Nanobody variants against an ArsR-family regulator from Microlunatus soli

The target is a DNA-binding transcriptional regulator of the ArsR family from Microlunatus soli.

Target sequence: MTPAVADESASLARLARALSDPVRLRMLVALSESPAYPSDLADALKVSPSNMLDHLRHLRECGLVESVPGGVGSFVRLADLHLVTAVEELRNSAAFAVTTRNARSGDRPAGIADESVILAGSCG

Starting nanobody: QVQLQESGGGLVQAGGSLRLSCVASGRLTSDTAVVWFRQAPGKERKFVAAIGKTFILYAESVKGRFTISRDNAKNTVHLQMNSLKPEDTAVYYCHSYHRRTMDDYWGKGTQVTVSS

A model of the two together, with the target as the first chain:
């Protein structure tokens, strides 16, 4: 394995650990659509202010979030465009898995008609 | 390049209603989020409501009283404000964010004054 591949694997592992927390995932989904002040994000996700600040620190340390240039206060967004696409594809992959499992079970009416993704986990 | 213009503000008595509009000079698409903020004199700017691709969000202080909506045909986002209170007095700003380019723009704001 070349040094460049090994460095990429370590970076991806660090990123995966940052993304493994359900709260941080919900934060990234929200931020993939709009920047937010940390307090507003905490309110929207029903997370305590101190817990939100801890999660934001983790995401910033991984380079996943940044402050909005010219914004007021701590207005934050995803750090680059690749993250927007990556989050969207993760949501699509999760929605496909849930939809496929529900369709195979046969317990629900014919498919979901809107663009909303139901991420209610049954994997647990 | 994208310019935002708020309108619909004014003076209203408590319990009244106003409808704010945010009109964009550029195209608003499903990749564009629009957020209303407000700022009272001497206070920090605060979130009011947001409309994005997959969800609509409200600040707790306005939930049930305010409704955000998008009119794609007119490149406009509206904020319907009902049951207004003196505490709602502020300059209201719209902000747009394009998630594919990361461009963001602020409007100039429109004054809302709610008298008791």
């Amino acid at each position: 394995m070349t040094p460049a591949v090994a460095d990429e694997s370590a970076s991806l592992a660090r990123l995966a650990r940052a993304l493994s927390d359900p709260v941080r995932l919900r934060m990234l989904v929200a931020l993939s659509e709009s920047p937010a002040y940390p307090s507003d994000l905490a309110d929207a996700l029903k997370v305590s202010p101190s817990n939100m600040l801890d999660h934001l620190r983790h995401l910033r340390e991984c380079g996943l979030v940044e402050s909005v240039p010219g914004g007021v206060g701590s207005f934050v967004r995803l750090a680059d465009l690749h993250l927007v696409t990556a989050v969207e594809e993760l949501r699509n992959s999760a929605a496909f898995a849930v939809t496929t499992r529900n369709a195979r079970s046969g317990d629900r009416p014919a498919g979901i008609a809107d663009e909303s993704v139901i991420l209610a986990g049954s994997c647990g | 390049q994208v310019q935002l213009q708020e309108s619909g503000g004014g003076l209203v008595q408590a319990g009244g209603s106003l409808r704010l509009s945010c009109v964009a000079s550029g195209r608003l698409t499903s990749d564009t989020a629009v957020v209303w903020f407000r700022q009272a004199p001497g206070k920090e700017r605060k979130f009011v409501a947001a409309i994005g691709k997959t969800f609509i969000l409200y600040a707790e202080s306005v939930k049930g009283r305010f409704t955000i909506s998008r009119d794609n045909a007119k490149n406009t986002v509206h904020l319907q404000m009902n049951s207004l209170k003196p505490e709602d007095t502020a300059v209201y700003y719209c902000h747009s964010y394009h998630r594919r380019t990361m461009d963001d723009y602020w409007g100039k704001g429109t004054q809302v004054t709610v008298s008791s």

The site on the target spans helical residues, including Glu33, Asp40, Ala44, Val84 and Glu88, a loop carrying Ser34, Pro35 and Tyr37, and a strand carrying Phe75 and Arg77. Numbering runs sequentially along each chain and follows no antibody scheme. All structures and outcomes here are a model's predictions, plausible but unverified by experiment. Each mutant alters the incumbent, the best nanobody so far, and contact partners are target residues unless stated otherwise.

Mutant 1. R99I replaces a CDR3 arginine that lies against Ser32 and Val84 and forms a salt bridge with Glu88. The model says R99I weakens the interface, so the starting design stays. The mutant has no reliable placement on the target. Isoleucine could suit Val84, but it probably suffers from having no polar group to offer Glu88.

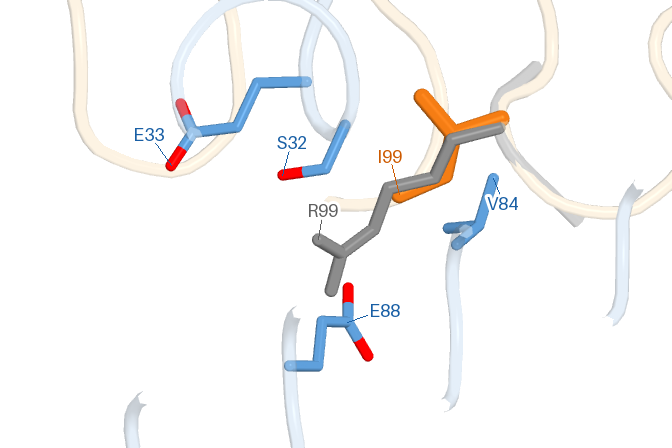
R99I, with the old side chain in gray, the new one in orange, and target Ser32, Glu33, Val84 and Glu88 in blue. These views use one predicted model apiece and draw its polar contacts as dashes; the discussion ignores those that don't recur across predictions.

Mutant 2. M102R changes a CDR3 methionine that rests on Asp80 and Leu81 and has a backbone hydrogen bond with Arg77. In silico, affinity improves, and this mutant becomes the incumbent. Arg102 forms a salt bridge with Glu66, hydrogen bonds to the backbone of Leu78 and Ala79, and lies along Arg77 and Leu81. These polar gains appear to outweigh the nearby positive charge of Arg77.

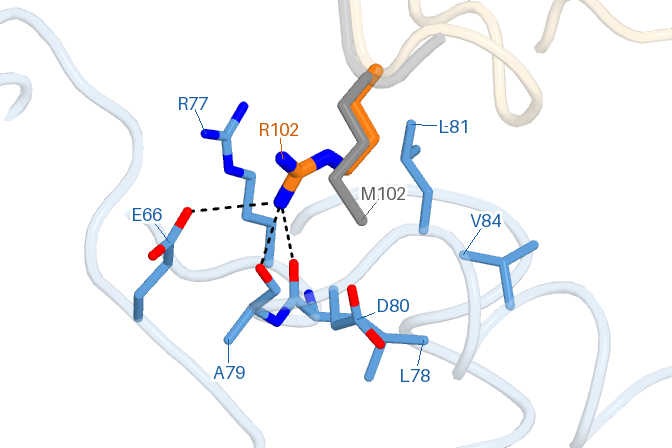
M102R with target Glu66, Arg77, Leu78, Ala79 and Leu81.

Mutant 3. F55N, Y97K and R99N come together. In the incumbent, CDR2's Phe55 touches Glu33, CDR3's Tyr97 covers Glu33, Ser34 and Pro35, and Arg99 pairs with Glu33 and Glu88 while touching Val84. Their probable effect is a large impairment, and they are dropped. No dependable complex emerges. Losing two aromatic rings and shortening residue 99 may strip away too much packing, though no single mutation can be blamed.

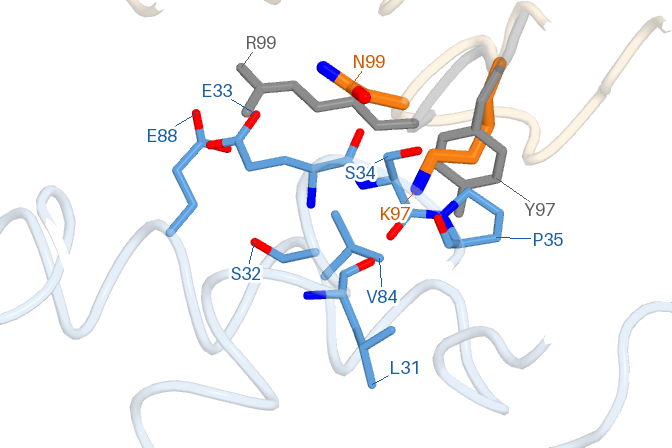
Y97K and R99N, overlaid on the earlier design's pose, with target Glu33, Ser34, Pro35, Val84 and Glu88.

Mutant 4. T54S and Y58F in CDR2 accompany R99Q. Thr54 only grazes Glu33, Tyr58 has no steady partner, and Arg99 still engages Glu33, Val84 and Glu88. The combination is likely an improvement, and all three are carried forward. Ser54 hydrogen bonds to Glu33, Phe58 brushes Ala44, and Gln99 keeps Val84 while hydrogen bonding to Glu88 and the Ser32 backbone. Elsewhere, binder Phe47, Phe55 and Glu60 gain contacts with Ala44, Ala30 and Asp43 respectively, while packing against Phe75 and Arg102's bond to Ala79 disappear. Credit cannot be divided here, but position 99 seems to manage without a charge if its side chain is long and polar.

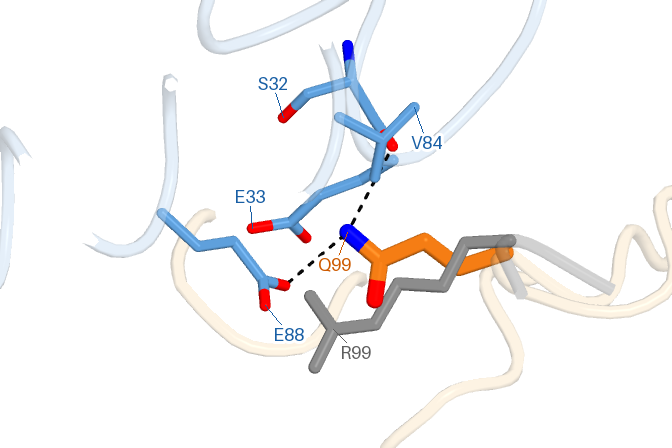
R99Q with target Ser32, Glu33, Val84 and Glu88.

Mutant 5. R100N shortens a CDR3 arginine that hydrogen bonds to Thr85 and forms a salt bridge with Glu88. The computed binding call is a large loss, and the incumbent stays. The model cannot place the mutant with confidence. Asparagine is neutral and probably too short to serve both partners on that helix.

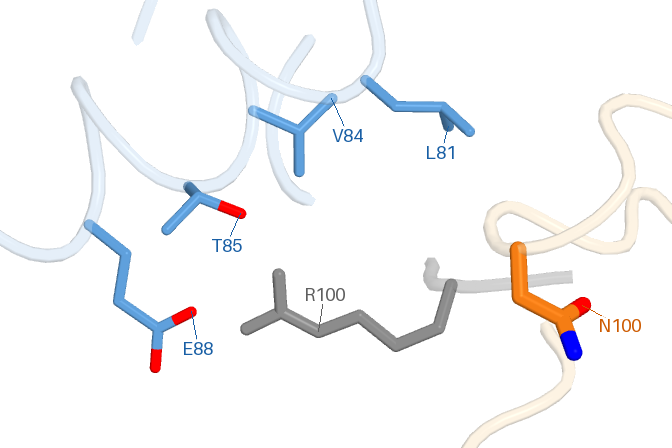
R100N with target Leu81, Val84, Thr85 and Glu88.

Mutant 6. G52R and L57F in CDR2 join H95D in CDR3. Gly52 skims Glu33, Leu57 sits against Ala44, and His95 has no lasting contact. After these mutations, predicted affinity is far lower, and none is kept. The bound arrangement is uncertain. Added bulk in CDR2 or a new acid near an acidic site could be responsible, but the effects cannot be separated.

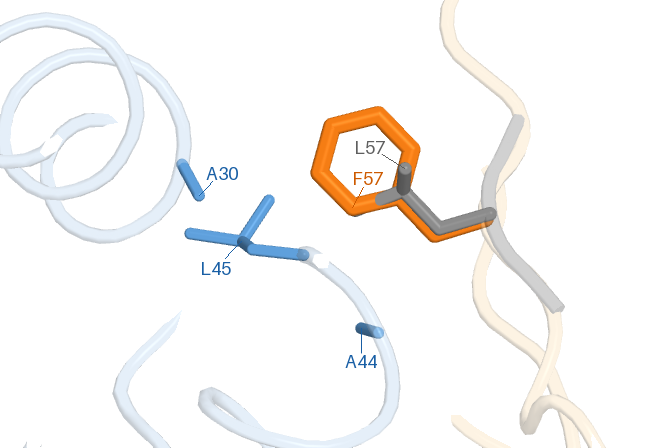
L57F, overlaid on the earlier design's pose, with target Ala30, Ala44 and Leu45.

Mutant 7. Y97R removes the CDR3 ring that covers Glu33, Ser34 and Pro35. The model says this greatly weakens the interface, so Tyr97 stays. No trustworthy placement is found. A flat ring probably fits this turn from helix into loop better than a flexible positive side chain, even with Glu33 nearby.

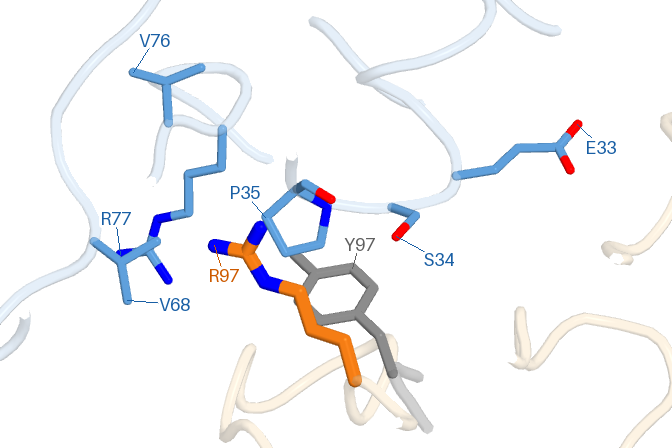
Y97R, overlaid on the earlier design's pose, with target Glu33, Ser34, Pro35 and Arg77.

Mutant 8. F58N exchanges a CDR2 ring that only brushes Ala44 for a small amide. In silico, affinity declines relative to the incumbent, which keeps Phe58. Asn58 makes the same faint contact, so the interface does not explain the result. The ring may instead support the nanobody's own structure.

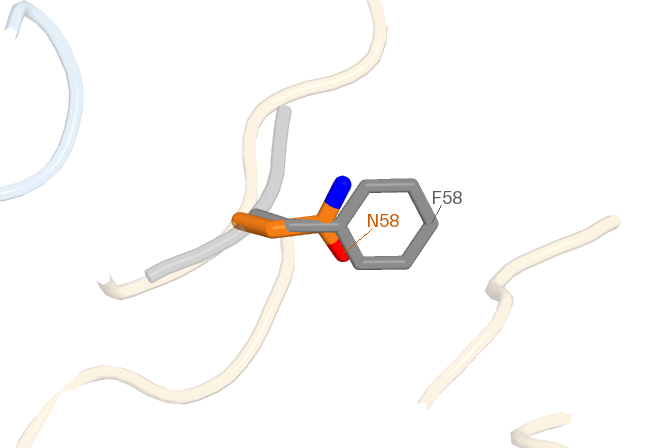
F58N, with no target residue close enough to be drawn.

Mutant 9. A59Y enlarges a CDR2 alanine that lightly touches Asp43. On this target it is a probable wash, and Ala59 stays. Tyr59 remains just as marginal. The binder's Lys46 gains salt bridges with Asp40 and Asp43, and its Phe37 regains Phe75, but the contacts that Phe47, Phe55 and Glu60 acquired in mutant 4 are lost. These shifts may cancel.

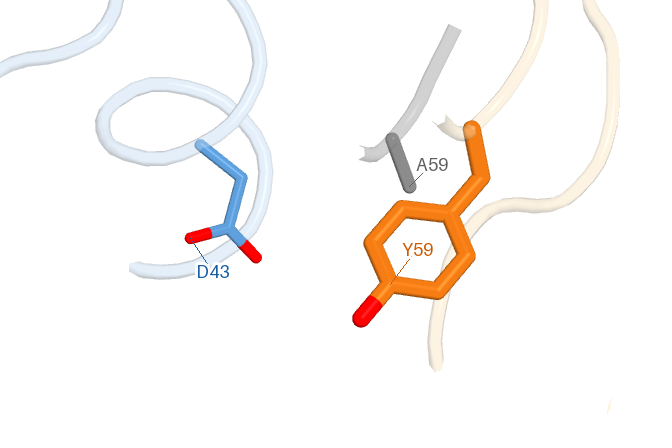
A59Y with target Asp43.

Mutant 10. K53N replaces a CDR2 lysine that has a backbone hydrogen bond with Glu33 and a salt bridge with Glu88. It is likely a major setback and is not kept. The model settles on no clear binding mode. Lysine links two separate stretches of the target, and asparagine presumably lacks the reach and charge to do so.

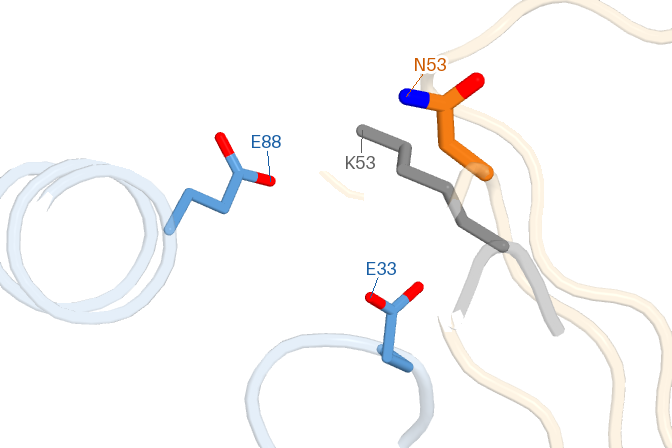
K53N with target Glu33 and Glu88.

Mutant 11. D104E lengthens a CDR3 aspartate with no steady target contact. The predicted binding call is a large loss, so Asp104 stays. Glu104 merely grazes Phe75, which does not account for such a drop. One possibility is that the shorter acid helps hold CDR3 in shape.

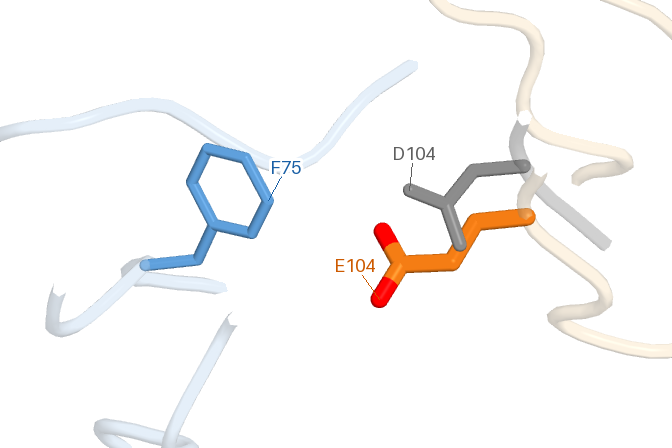
D104E with target Phe75.

Mutant 12. R102E reverses the charge of the arginine that pairs with Glu66, bonds to the Leu78 backbone and lies along Arg77 and Leu81. After R102E, expected affinity is much lower, and the incumbent stands. No reliable complex is produced. Although glutamate might attract Arg77, it probably repels Glu66, and its side chain cannot donate a hydrogen bond to the target backbone.

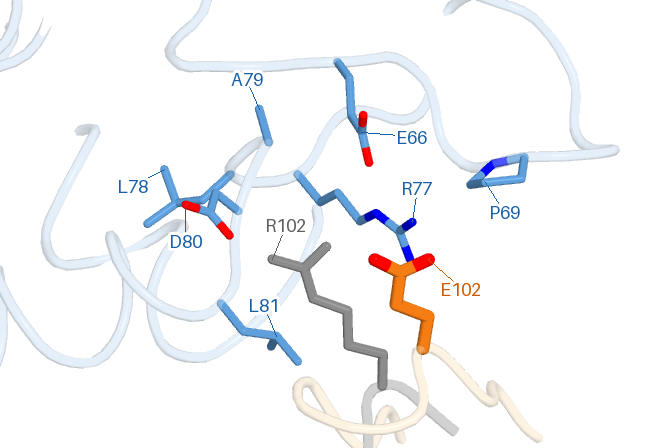
R102E, overlaid on the earlier design's pose, with target Glu66, Arg77, Leu78 and Leu81.

Mutant 13. K53R, F55L and R102E are combined. Beforehand, Lys53 links Glu33 and Glu88, Phe55 rests on Ala30 and Glu33, and Arg102 engages Glu66, Arg77, Leu78 and Leu81. The model says the set sharply weakens the interface, and it is discarded. The mutant's placement is unresolved. R102E alone causes a large predicted loss, so this says little about the other two mutations.

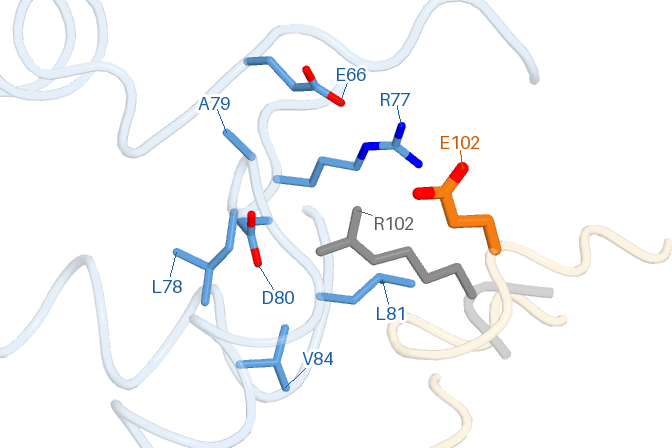
R102E with target Glu66, Arg77, Leu78 and Leu81.

Mutant 14. S54W, L57I and R102W alter the serine bonded to Glu33, the leucine against Ala44 and the arginine paired with Glu66. In silico, affinity falls far below that of the incumbent, which stays. No convincing bound structure appears. The tryptophans may crowd the interface while giving up polar contacts, but no mutation's share is isolated.

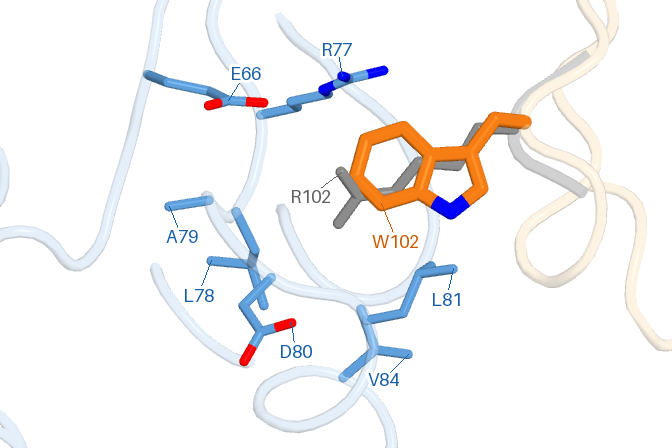
R102W, overlaid on the earlier design's pose, with target Glu66, Arg77, Leu78 and Leu81.

Mutant 15. S54T restores the starting threonine where serine hydrogen bonds to Glu33 through backbone and side chain. The probable result is a wash, and Ser54 stays. Thr54 keeps those bonds, adds one to Arg91 and nestles against both residues, while binder His95 regains Phe75. Either small hydroxyl residue seems adequate, suggesting that mutant 4 owes its gain to Y58F, R99Q or both.

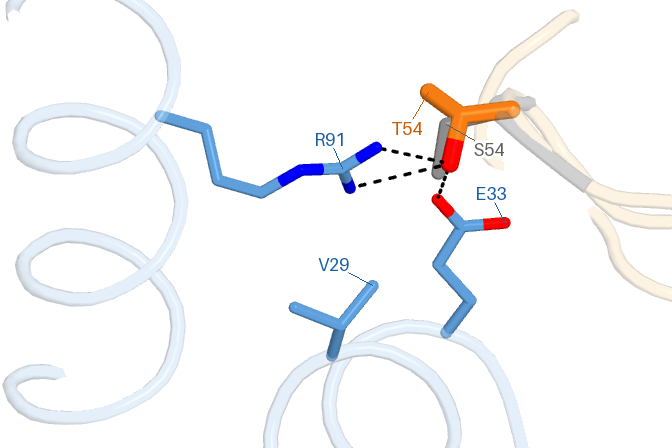
S54T with target Val29, Glu33 and Arg91.

Mutant 16. K53R, now alone, replaces the lysine linking Glu33 and Glu88. It is likely a severe setback, and Lys53 is retained. Arg53 preserves both interactions and also presses against Glu88, and binder His95 picks up Phe75, so the contacts do not explain the loss. The bulkier group may fit poorly where binder Gln99 and Arg100 also converge on Glu88.

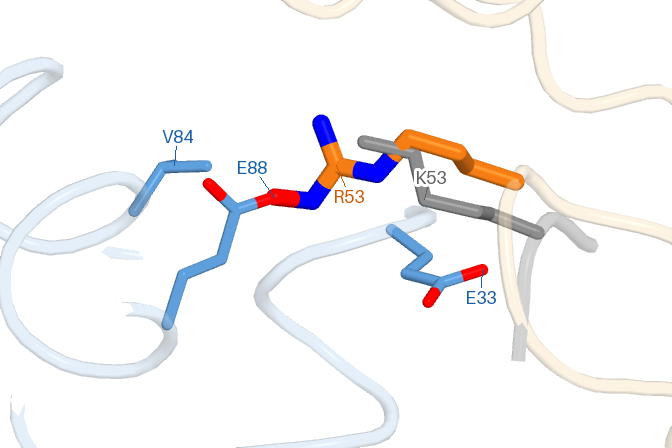
K53R with target Glu33, Val84 and Glu88.

Mutant 17. R100E puts an acid in place of the arginine that engages Thr85 and Glu88. The modelled binding call is a heavy loss, leaving the incumbent unchanged. The mutant takes no well-defined position. Repulsion from Glu88 is plausible, and together with R100N this points to a need for a long, positive side chain.

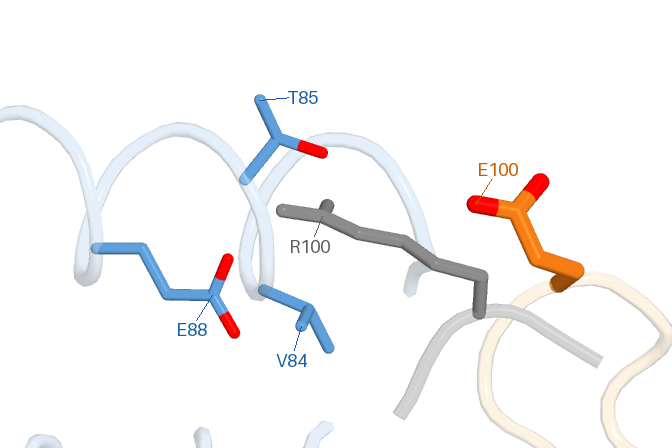
R100E with target Val84, Thr85 and Glu88.

Mutant 18. F55L, by itself, replaces the CDR2 ring resting on Ala30 and Glu33. After F55L, predicted affinity is higher, and the mutant becomes the incumbent. Leu55 keeps both contacts, reaches Val29 and adds a backbone hydrogen bond with Glu33. The smaller, branched side chain probably lets CDR2 settle closer to this helix, a benefit hidden by its companions in mutant 13.

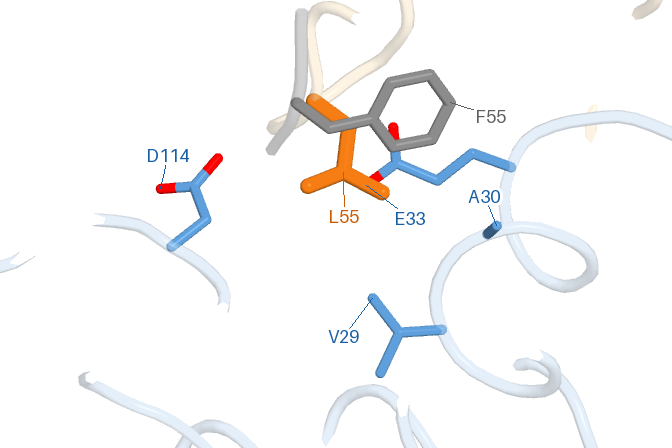
F55L with target Val29, Ala30 and Glu33.

The best design overall is mutant 18, carrying T54S, F55L, Y58F, R99Q and M102R. It is predicted to bind far better than the start, with moderate confidence in the modelled interface.

Final nanobody: QVQLQESGGGLVQAGGSLRLSCVASGRLTSDTAVVWFRQAPGKERKFVAAIGKSLILFAESVKGRFTISRDNAKNTVHLQMNSLKPEDTAVYYCHSYHQRTRDDYWGKGTQVTVSS

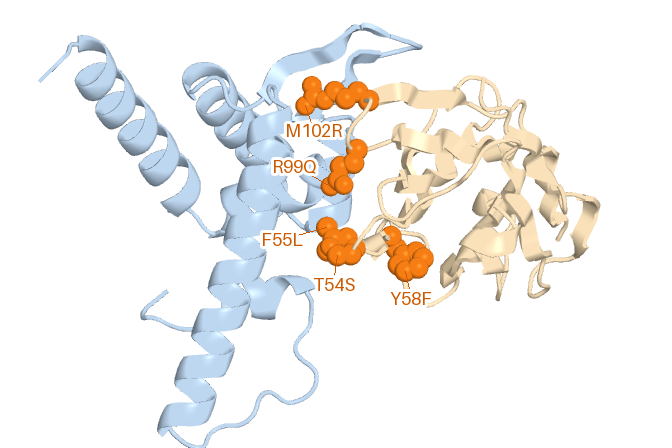
The final complex, with the target in pale blue, the binder in pale orange and side chains that differ from the start as orange spheres.

The predictions favor a binder that meets the target's Glu33, Glu66 and Glu88 with well-fitted polar groups. In CDR2, that means lysine specifically at 53, serine or threonine at 54, and leucine at 55 against the helix. In CDR3, they favor tyrosine at 97 over Ser34 and Pro35, a long polar residue such as glutamine at 99, and arginines at 100 and 102 for Glu88 and Glu66 respectively. Binder Phe37, Phe47, Leu57 and Glu60 complete the interface along the target stretch from Tyr37 to Lys46, though none is varied alone.

The predictions also favor keeping binder Phe58 and Asp104, despite their scant contact with the target. They argue against acids at 100 or 102, asparagine at 53, 58 or 100, isoleucine at 99, and arginine at 53 or 97. Even on this acidic site, positive charge appears to help only where the side chain's shape and reach also fit.